Design review of a nanobody against a T9SS type A sorting domain

The binder covers a patch of beta strands and adjoining loops on a T9SS type A sorting domain-containing protein from Arachidicoccus ginsenosidivorans. This surface mixes hydrophobic side chains with lysines and glycines. All structures and binding effects described here are computed predictions, not experimental findings.

Target sequence: MIQLKAISSIFSIKAYPNPAHDFVNLHLNGVSSPKGKVFIIDLSGKVIKTQVITATDTKIDMAGLATGVYLLKYADGVHDARFRIIKK

Starting nanobody: QVQLVESGGGLVQAGGSLRLSCAASGSTSDAVRMGWYRQAPGKQRELVAAIALSGAIKYADSVKGRFTLSRDNAKNTVYLQMNSLKPEDTAVYYCNVVGATDYWGQGTQVTVSS

Predicted structure:
């Protein structure tokens, strides 16, 4: 039996599109003045890019990155989330 | 890479005070949370106190009003002032920094005798 983990707060975060070409939109719900960071991490575990997040909608620039799979990690010290993004 | 060095642990009588320090070496520019966890024998590691990137501080219920977390940005150091110590506070205290990855100190023993 697969148990779905319920979100215990109204905080949520979406990253799109996936696959991505030049950018990924990051949308935060449940927070009005976010103070966090996004890390773009390649398959070797290397941090490629760090971006400060201070708005509920942020465009994460992917244009200079090689085609491949990346981990986008959002964290602010209270919430975190991870997304596997396919860069085309 | 970040290295964390804890200090300030030791043996103290109940009702006493200790101040723990955690000095971070290396770049902490990507840190989003810094704080302290503790682990008593036979227990799971638990959060004691942490400061988020926003500056918000969270304490475990068992330490509220007795422990104070503070940060010295100039020294890349966090402090845990522990007052009114109880035997139940006996544990190994670990510094933790969260960023792209999690970093942990080696731990410092705090022993509170009755």
């Amino acid at each position: 039996m697969i148990q779905l983990k319920a979100i215990s707060s109204i905080f949520s975060i979406k990253a799109y599109p996936n696959p991505a070409h030049d950018f990924v939109n990051l949308h935060l719900n449940g927070v009005s003045s976010p103070k966090g960071k996004v890390f773009i991490i390649d398959l070797s575990g290397k941090v490629i890019k760090t971006q400060v997040i201070t708005a509920t909608d942020t465009k994460i620039d992917m244009a200079g990155l090689a085609t491949g799979v990346y981990l986008l990690k959002y964290a602010d010290g209270v919430h975190d989330a991870r997304f596997r993004i396919i860069k085309k | 890479q970040v290295q964390l060095v804890e200090s300030g642990g030791g043996l103290v009588q109940a009702g006493g005070s200790l101040r723990l320090s955690c000095a971070a070496s290396g770049s902490t520019s990507d840190a989003v949370r810094m704080g302290w966890y503790r682990q008593a024998p036979g227990k799971q590691r638990e959060l004691v106190a942490a400061i988020a990137l926003s500056g918000a501080i969270k304490y475990a219920d068992s330490v509220k009003g007795r422990f104070t977390l503070s940060r010295d940005n100039a020294k890349n150091t966090v402090y845990l002032q522990m007052n009114s110590l109880k035997p139940e506070d006996t544990a190994v205290y670990y510094c933790n920094v969260v960023g792209a990855t999690d970093y942990w100190g080696q731990g410092t023993q705090v022993t509170v005798s009755s």

Numbering is sequential along each chain and follows no antibody scheme. The target's strands contribute Lys37, Phe39, Ile41, Lys73 and Ala75, and its loops add Lys35, Asp76 and Gly77. The binder's CDR1 lies across Lys37, Phe39 and Ala75 to Gly77, its CDR2 meets Lys35 to Lys37 and the Asp76 loop, and its CDR3 reaches Phe39 and Lys73. Each mutant is built on, and compared with, the best design so far, called the template.

K58G removes a CDR2 lysine that has no lasting contact with the target. When it is applied, binding is predicted to strengthen, and the swap enters the template. Gly58 only grazes the target's Leu4, too little to explain the gain. Losing a long, charged side chain may let the target's N-terminal segment lie more comfortably alongside.

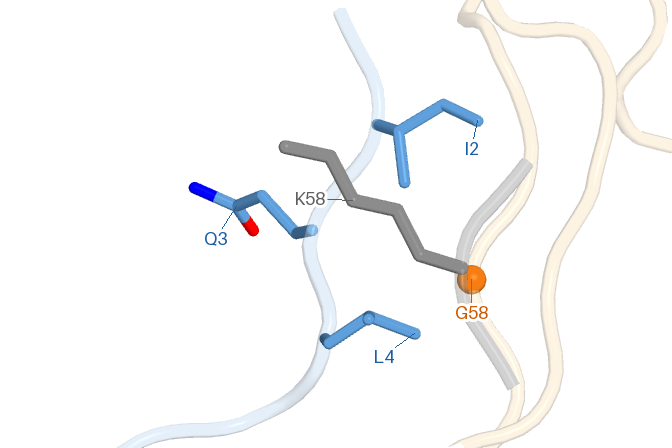
K58G near target Ile2, Gln3 and Leu4, with the old binder laid onto the new pose, the old side chain gray, the new residue orange and the target's residues blue. These views use one predicted model apiece and draw its polar contacts as dashes; some don't hold up in repeat predictions, and the text doesn't count them.

D30Y+A31K changes two CDR1 neighbors: Asp30, which rests against the target's Phe39, and Ala31, which brushes its Lys37. The predicted effect is strongly unfavorable for binding, and the template stands. The mutant cannot be placed reliably on the target. Removing an acid and adding a lysine near Lys37 could cause repulsion, but the two swaps cannot be judged separately.

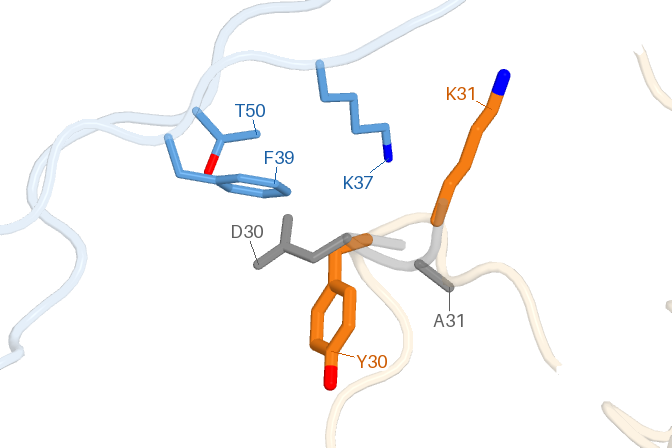
D30Y+A31K laid onto the earlier design's pose, with target Lys37, Phe39 and Thr50.

A31D puts an acid in place of the alanine that brushes the target's Lys37. Were the binder to take it on, the expected result would be a loss of binding, so Ala31 stays. An aspartate near a lysine looks attractive on paper, but no dependable bound arrangement emerges, and there are no contacts to explain the loss.

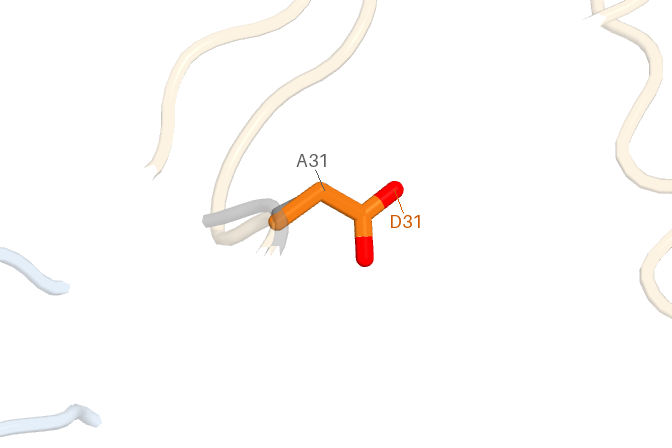
A31D, with no target residue close enough to be drawn.

A31I gives the same lightly touching position a branched, hydrophobic side chain. Judged against the template, this mutant's modelled hold is neither firmer nor looser, and it is not kept. Ile31 still only skims the target's Lys37, while the binder's Asp30 gains a hydrogen bond to target Thr50. The added bulk probably finds little to bury itself against.

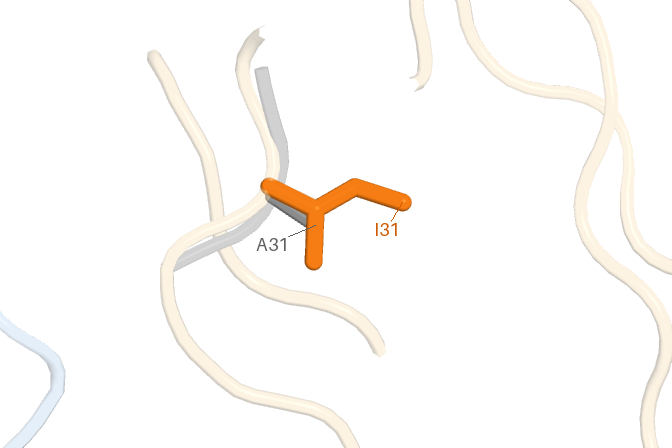
A31I, with no target residue near enough to appear.

R33S shortens the CDR1 arginine that lies against the target's Gly77. Should it be adopted, the target is predicted to be held more weakly, so the template is unchanged. The mutant's placement is uncertain. Glycine leaves its backbone exposed for a long side chain to cover, and serine may be too short to reach it.

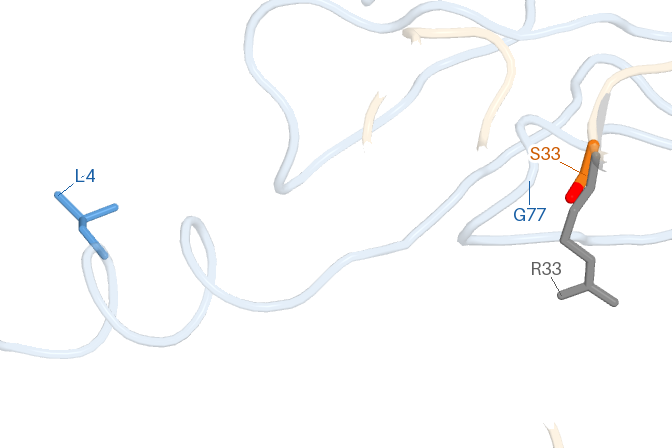
R33S with target Leu4 and Gly77.

R33K+V98S replaces that arginine over Gly77 along with CDR3 Val98, which lightly touches the target's Lys73. With both applied, computed binding strengthens, and both carry forward. Lys33 keeps the Gly77 contact, consistent with a need for length there, while Ser98 has no persistent partner. The bond from binder Asp30 to target Thr50 appears again, though it brought no gain with A31I. The contacts do not show which swap helps.

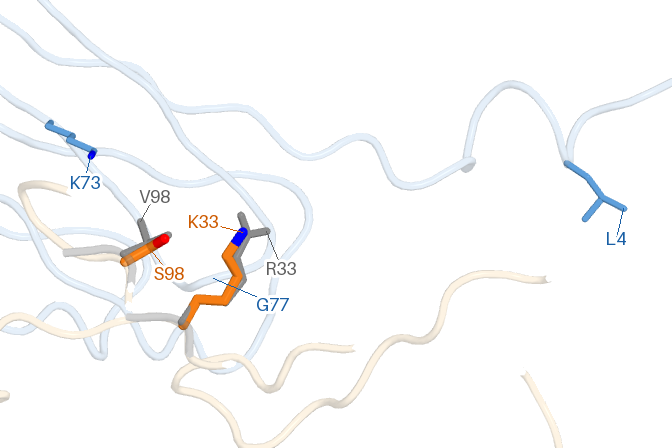
R33K+V98S with target Leu4, Lys73 and Gly77.

T101W puts a large aromatic ring in place of a CDR3 threonine that makes no stable contact. The predicted effect is favorable for binding, and this mutant becomes the template. Trp101 settles against the target's Ile41 and Gly45. Elsewhere, binder Val32 gains contact with target Phe39, and Asp30 loses its bond to Thr50. The likely benefit is that the broad indole covers nonpolar surface beyond threonine's reach.

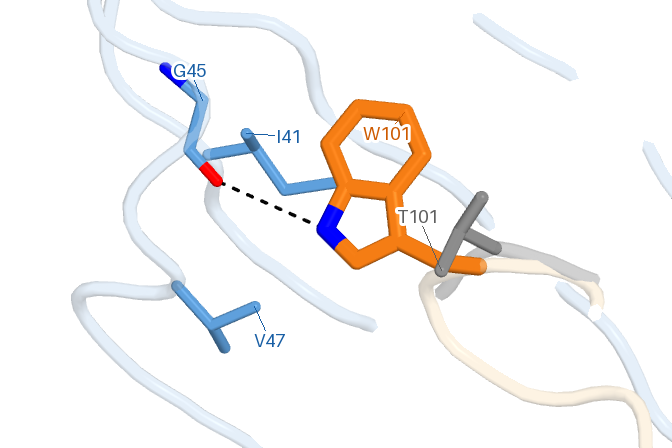
T101W with target Ile41, Gly45 and Val47, the old binder laid onto the new pose.

V32L lengthens a CDR1 valine nestled among the target's Lys37, Phe39, Ala75, Asp76 and Gly77. Were the binder to take it on, the result would be a large predicted loss of binding, so Val32 remains. No trustworthy pose is found. Since both residues are hydrophobic, shape probably matters: valine branches next to the backbone, whereas leucine carries its fork farther into the site.

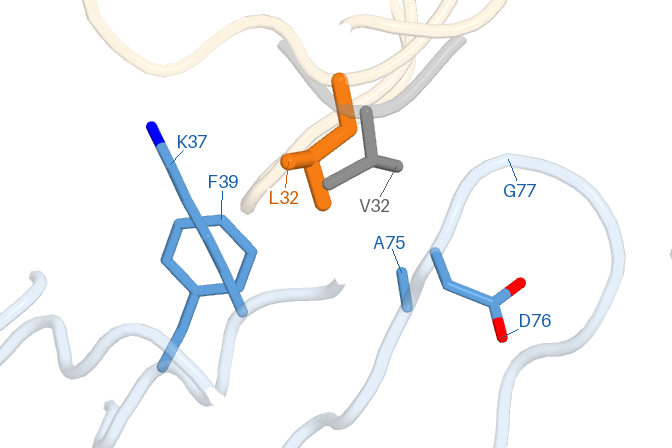
V32L among target Lys37, Phe39, Ala75, Asp76 and Gly77.

A52V+A100G enlarges the CDR2 alanine against the target's Gly77 and trims the CDR3 alanine that touches its Phe39 and makes a backbone hydrogen bond to its Lys73. Compared with the template, the modelled hold is looser, and neither swap is kept. Val52 still meets Gly77, and Gly100 keeps the bond but gives up Phe39. Binder Asp30 now touches target Thr50, while binder Leu53 loses its backbone bond to target Asp76. Either a nudged CDR2 or the missing methyl could be responsible.

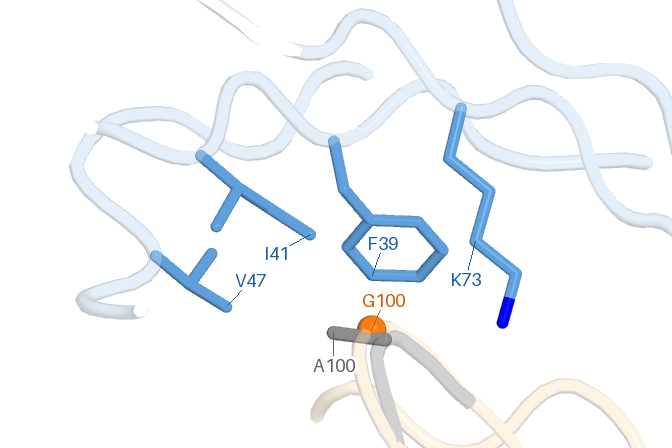
A100G with target Phe39, Ile41, Val47 and Lys73.

G99N+A100V enlarges both CDR3 residues whose backbones bond to the target's Lys73, the second of which also touches Phe39. Should the pair be adopted, the target is expected to be held far more weakly, so the template stands. Val100 keeps its bond and reaches target Phe39, Ile41 and Val47, and binder Asp30 gains a salt bridge to target Lys37. However, Asn99 loses its bond and only grazes Phe39 and Lys73, and Trp101 leaves Gly45. These losses may outweigh the added contacts, though neither swap is tested alone.

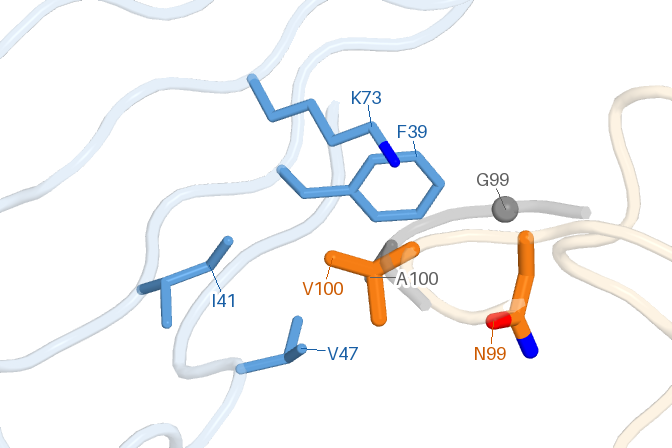
G99N+A100V with target Phe39, Ile41, Val47 and Lys73.

V32Y brings an aromatic ring to the valine's seat between target Lys37, Phe39 and Ala75 to Gly77. When it is applied, binding is predicted to weaken, and valine stays. Tyr32 keeps the other contacts but loses Lys37. A flat ring can apparently be accommodated, though it seems to fit less well than compact valine.

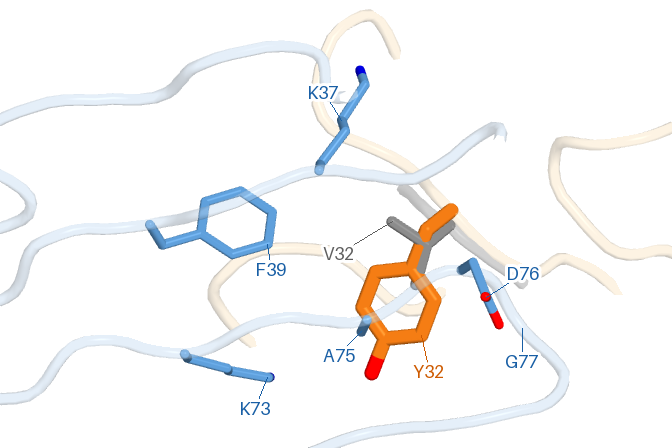
V32Y among target Lys37, Phe39, Lys73, Ala75, Asp76 and Gly77.

G99A+W101F adds a methyl to the glycine bonded to target Lys73 and shrinks the ring lying on target Ile41 and Gly45. The computed effect is neutral for binding, and the template is retained. Ala99 preserves the backbone bond, while Phe101 makes only light contact with target Ile41, Gly45, Val47 and Lys73. A small residue at 99 and an aromatic at 101 may suffice, although the two swaps could also offset each other.

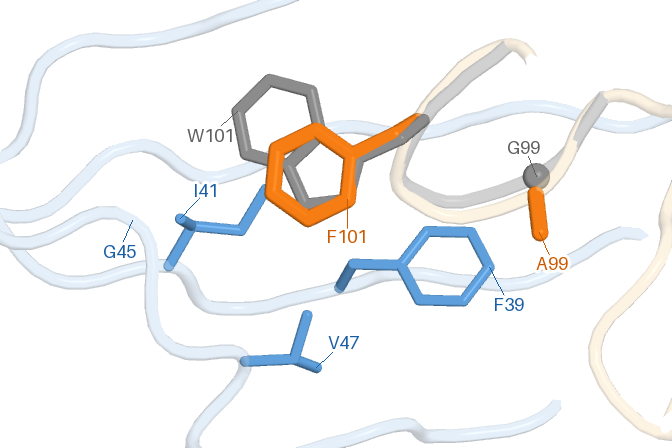
G99A+W101F with target Phe39, Ile41, Gly45 and Val47.

V32K puts a positive charge where valine contacts the target's Lys37, Phe39 and Ala75 to Gly77. Were the binder to take it on, predicted binding would fall sharply, so it is set aside. The mutant has no well-defined position on the target. A long, charged side chain probably suits this snug site poorly, especially beside Lys37.

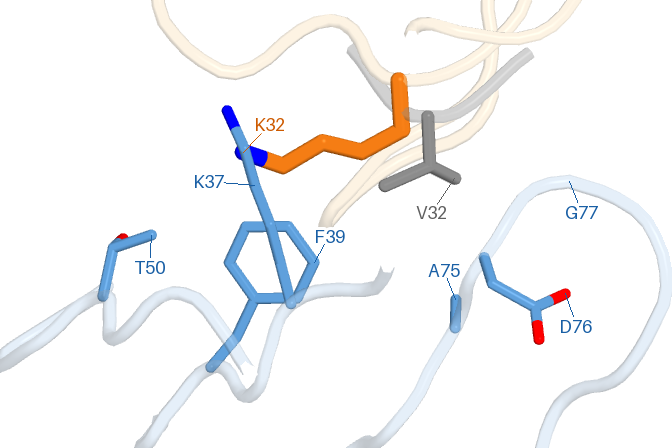
V32K laid onto the earlier design's pose, with target Lys37, Phe39, Thr50 and Ala75 to Gly77.

L53S replaces the CDR2 leucine that covers the target's Gly36 and Lys37 and pairs backbone to backbone with its Asp76. Judged against the template, the predicted hold is looser, and Leu53 stays. Ser53 makes a hydrogen bond to the backbone of target Lys35 in place of those contacts. That bond, formed in competition with water, probably cannot repay the lost packing and backbone pairing.

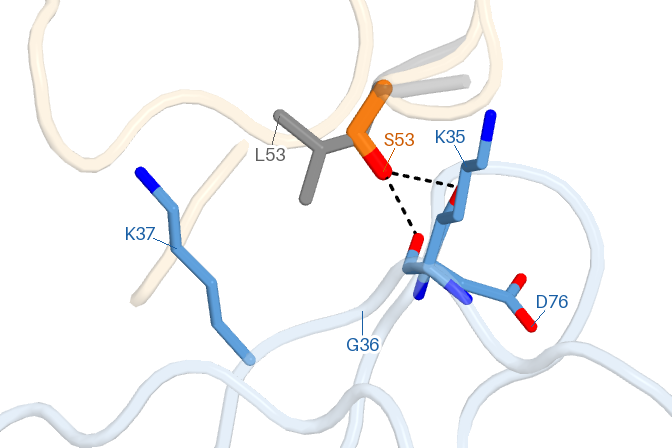
L53S with target Lys35, Gly36, Lys37 and Asp76.

A52H+W101L changes the alanine against target Gly77 and the tryptophan on target Ile41 and Gly45. Should both be adopted, the target is predicted to be held much more weakly, and neither is kept. The binder shifts, leaving His52 in faint contact with target Gly77 and Val78, and Leu101 just reaching Lys73. Binder Val32 loses Phe39, and Leu53 loses its bond to Asp76. Crowding at 52, loss of the ring at 101, or both may unseat it.

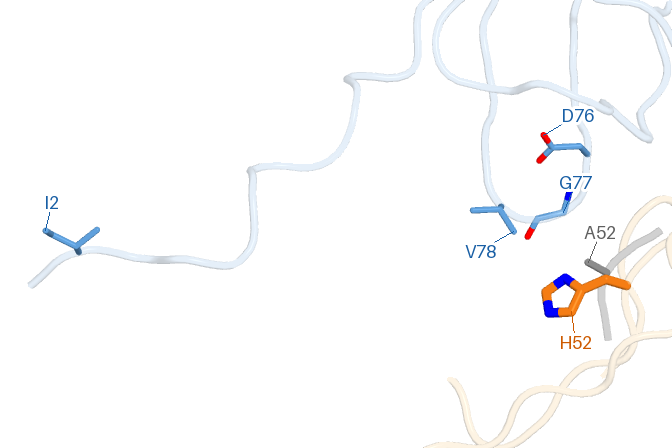
A52H with target Ile2, Asp76, Gly77 and Val78.

A100P introduces a rigid ring where alanine touches target Phe39 and bonds through its backbone to Lys73. When it is applied, binding is expected to remain about the same, so Ala100 stays. Pro100 keeps both interactions and adds target Val47, while binder Asp30 contacts and hydrogen bonds to target Thr50. Proline is probably tolerated because it still offers a backbone carbonyl to the lysine and a small nonpolar surface to Phe39.

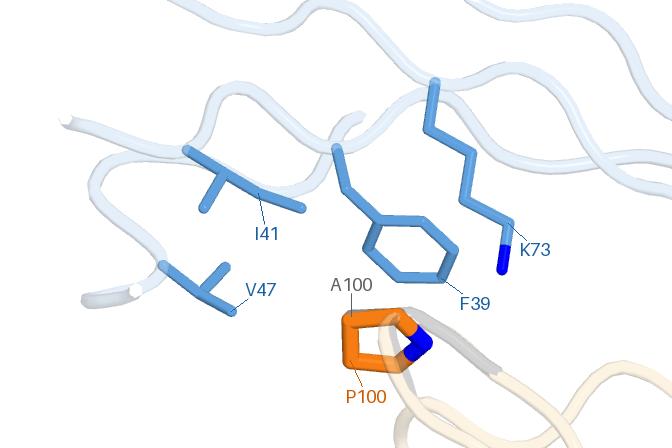
A100P with target Phe39, Ile41, Val47 and Lys73.

The best design overall carries R33K+K58G+V98S+T101W. It is predicted to bind far better than the starting nanobody, with moderate confidence in the modelled interface.

Final nanobody: QVQLVESGGGLVQAGGSLRLSCAASGSTSDAVKMGWYRQAPGKQRELVAAIALSGAIGYADSVKGRFTLSRDNAKNTVYLQMNSLKPEDTAVYYCNVSGAWDYWGQGTQVTVSS

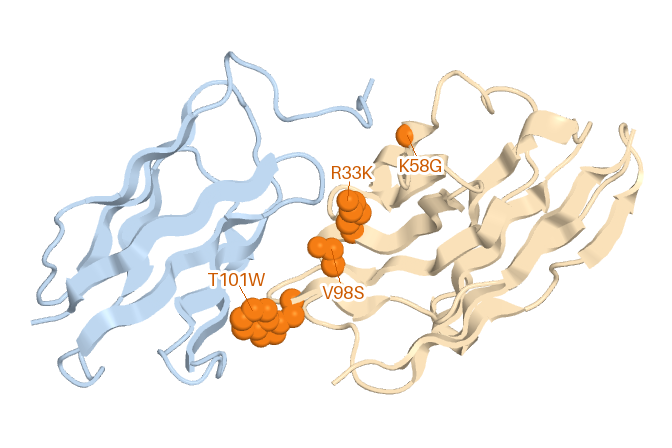
The whole final complex, with the target pale blue, the binder pale orange and the side chains that differ from the start as orange spheres.

The predictions favor a binder with compact residues at the center of the interface and longer ones around them. In CDR1, Val32 is preferred over leucine, tyrosine and lysine beside the target's Phe39 and Ala75, and position 33 suits a long side chain, lysine or arginine, over target Gly77. In CDR2, they favor Leu53 with its backbone bond to target Asp76, glycine over lysine at 58, and probably a small residue at 52. In CDR3, they favor glycine or alanine at 99 and alanine or proline at 100, keeping the backbone bonds to target Lys73, with an aromatic at 101 over target Ile41 and Gly45. Tryptophan has the clearest support there.

The swaps to avoid, on these predictions, are longer side chains at 32, serine at 33 or 53, and aspartate at 31. The pairs D30Y+A31K, A52V+A100G, G99N+A100V and A52H+W101L are also disfavored, though their members remain untested alone. New contacts appear to be a poor trade whenever they come at the cost of a backbone bond to the target's Lys73 or Asp76.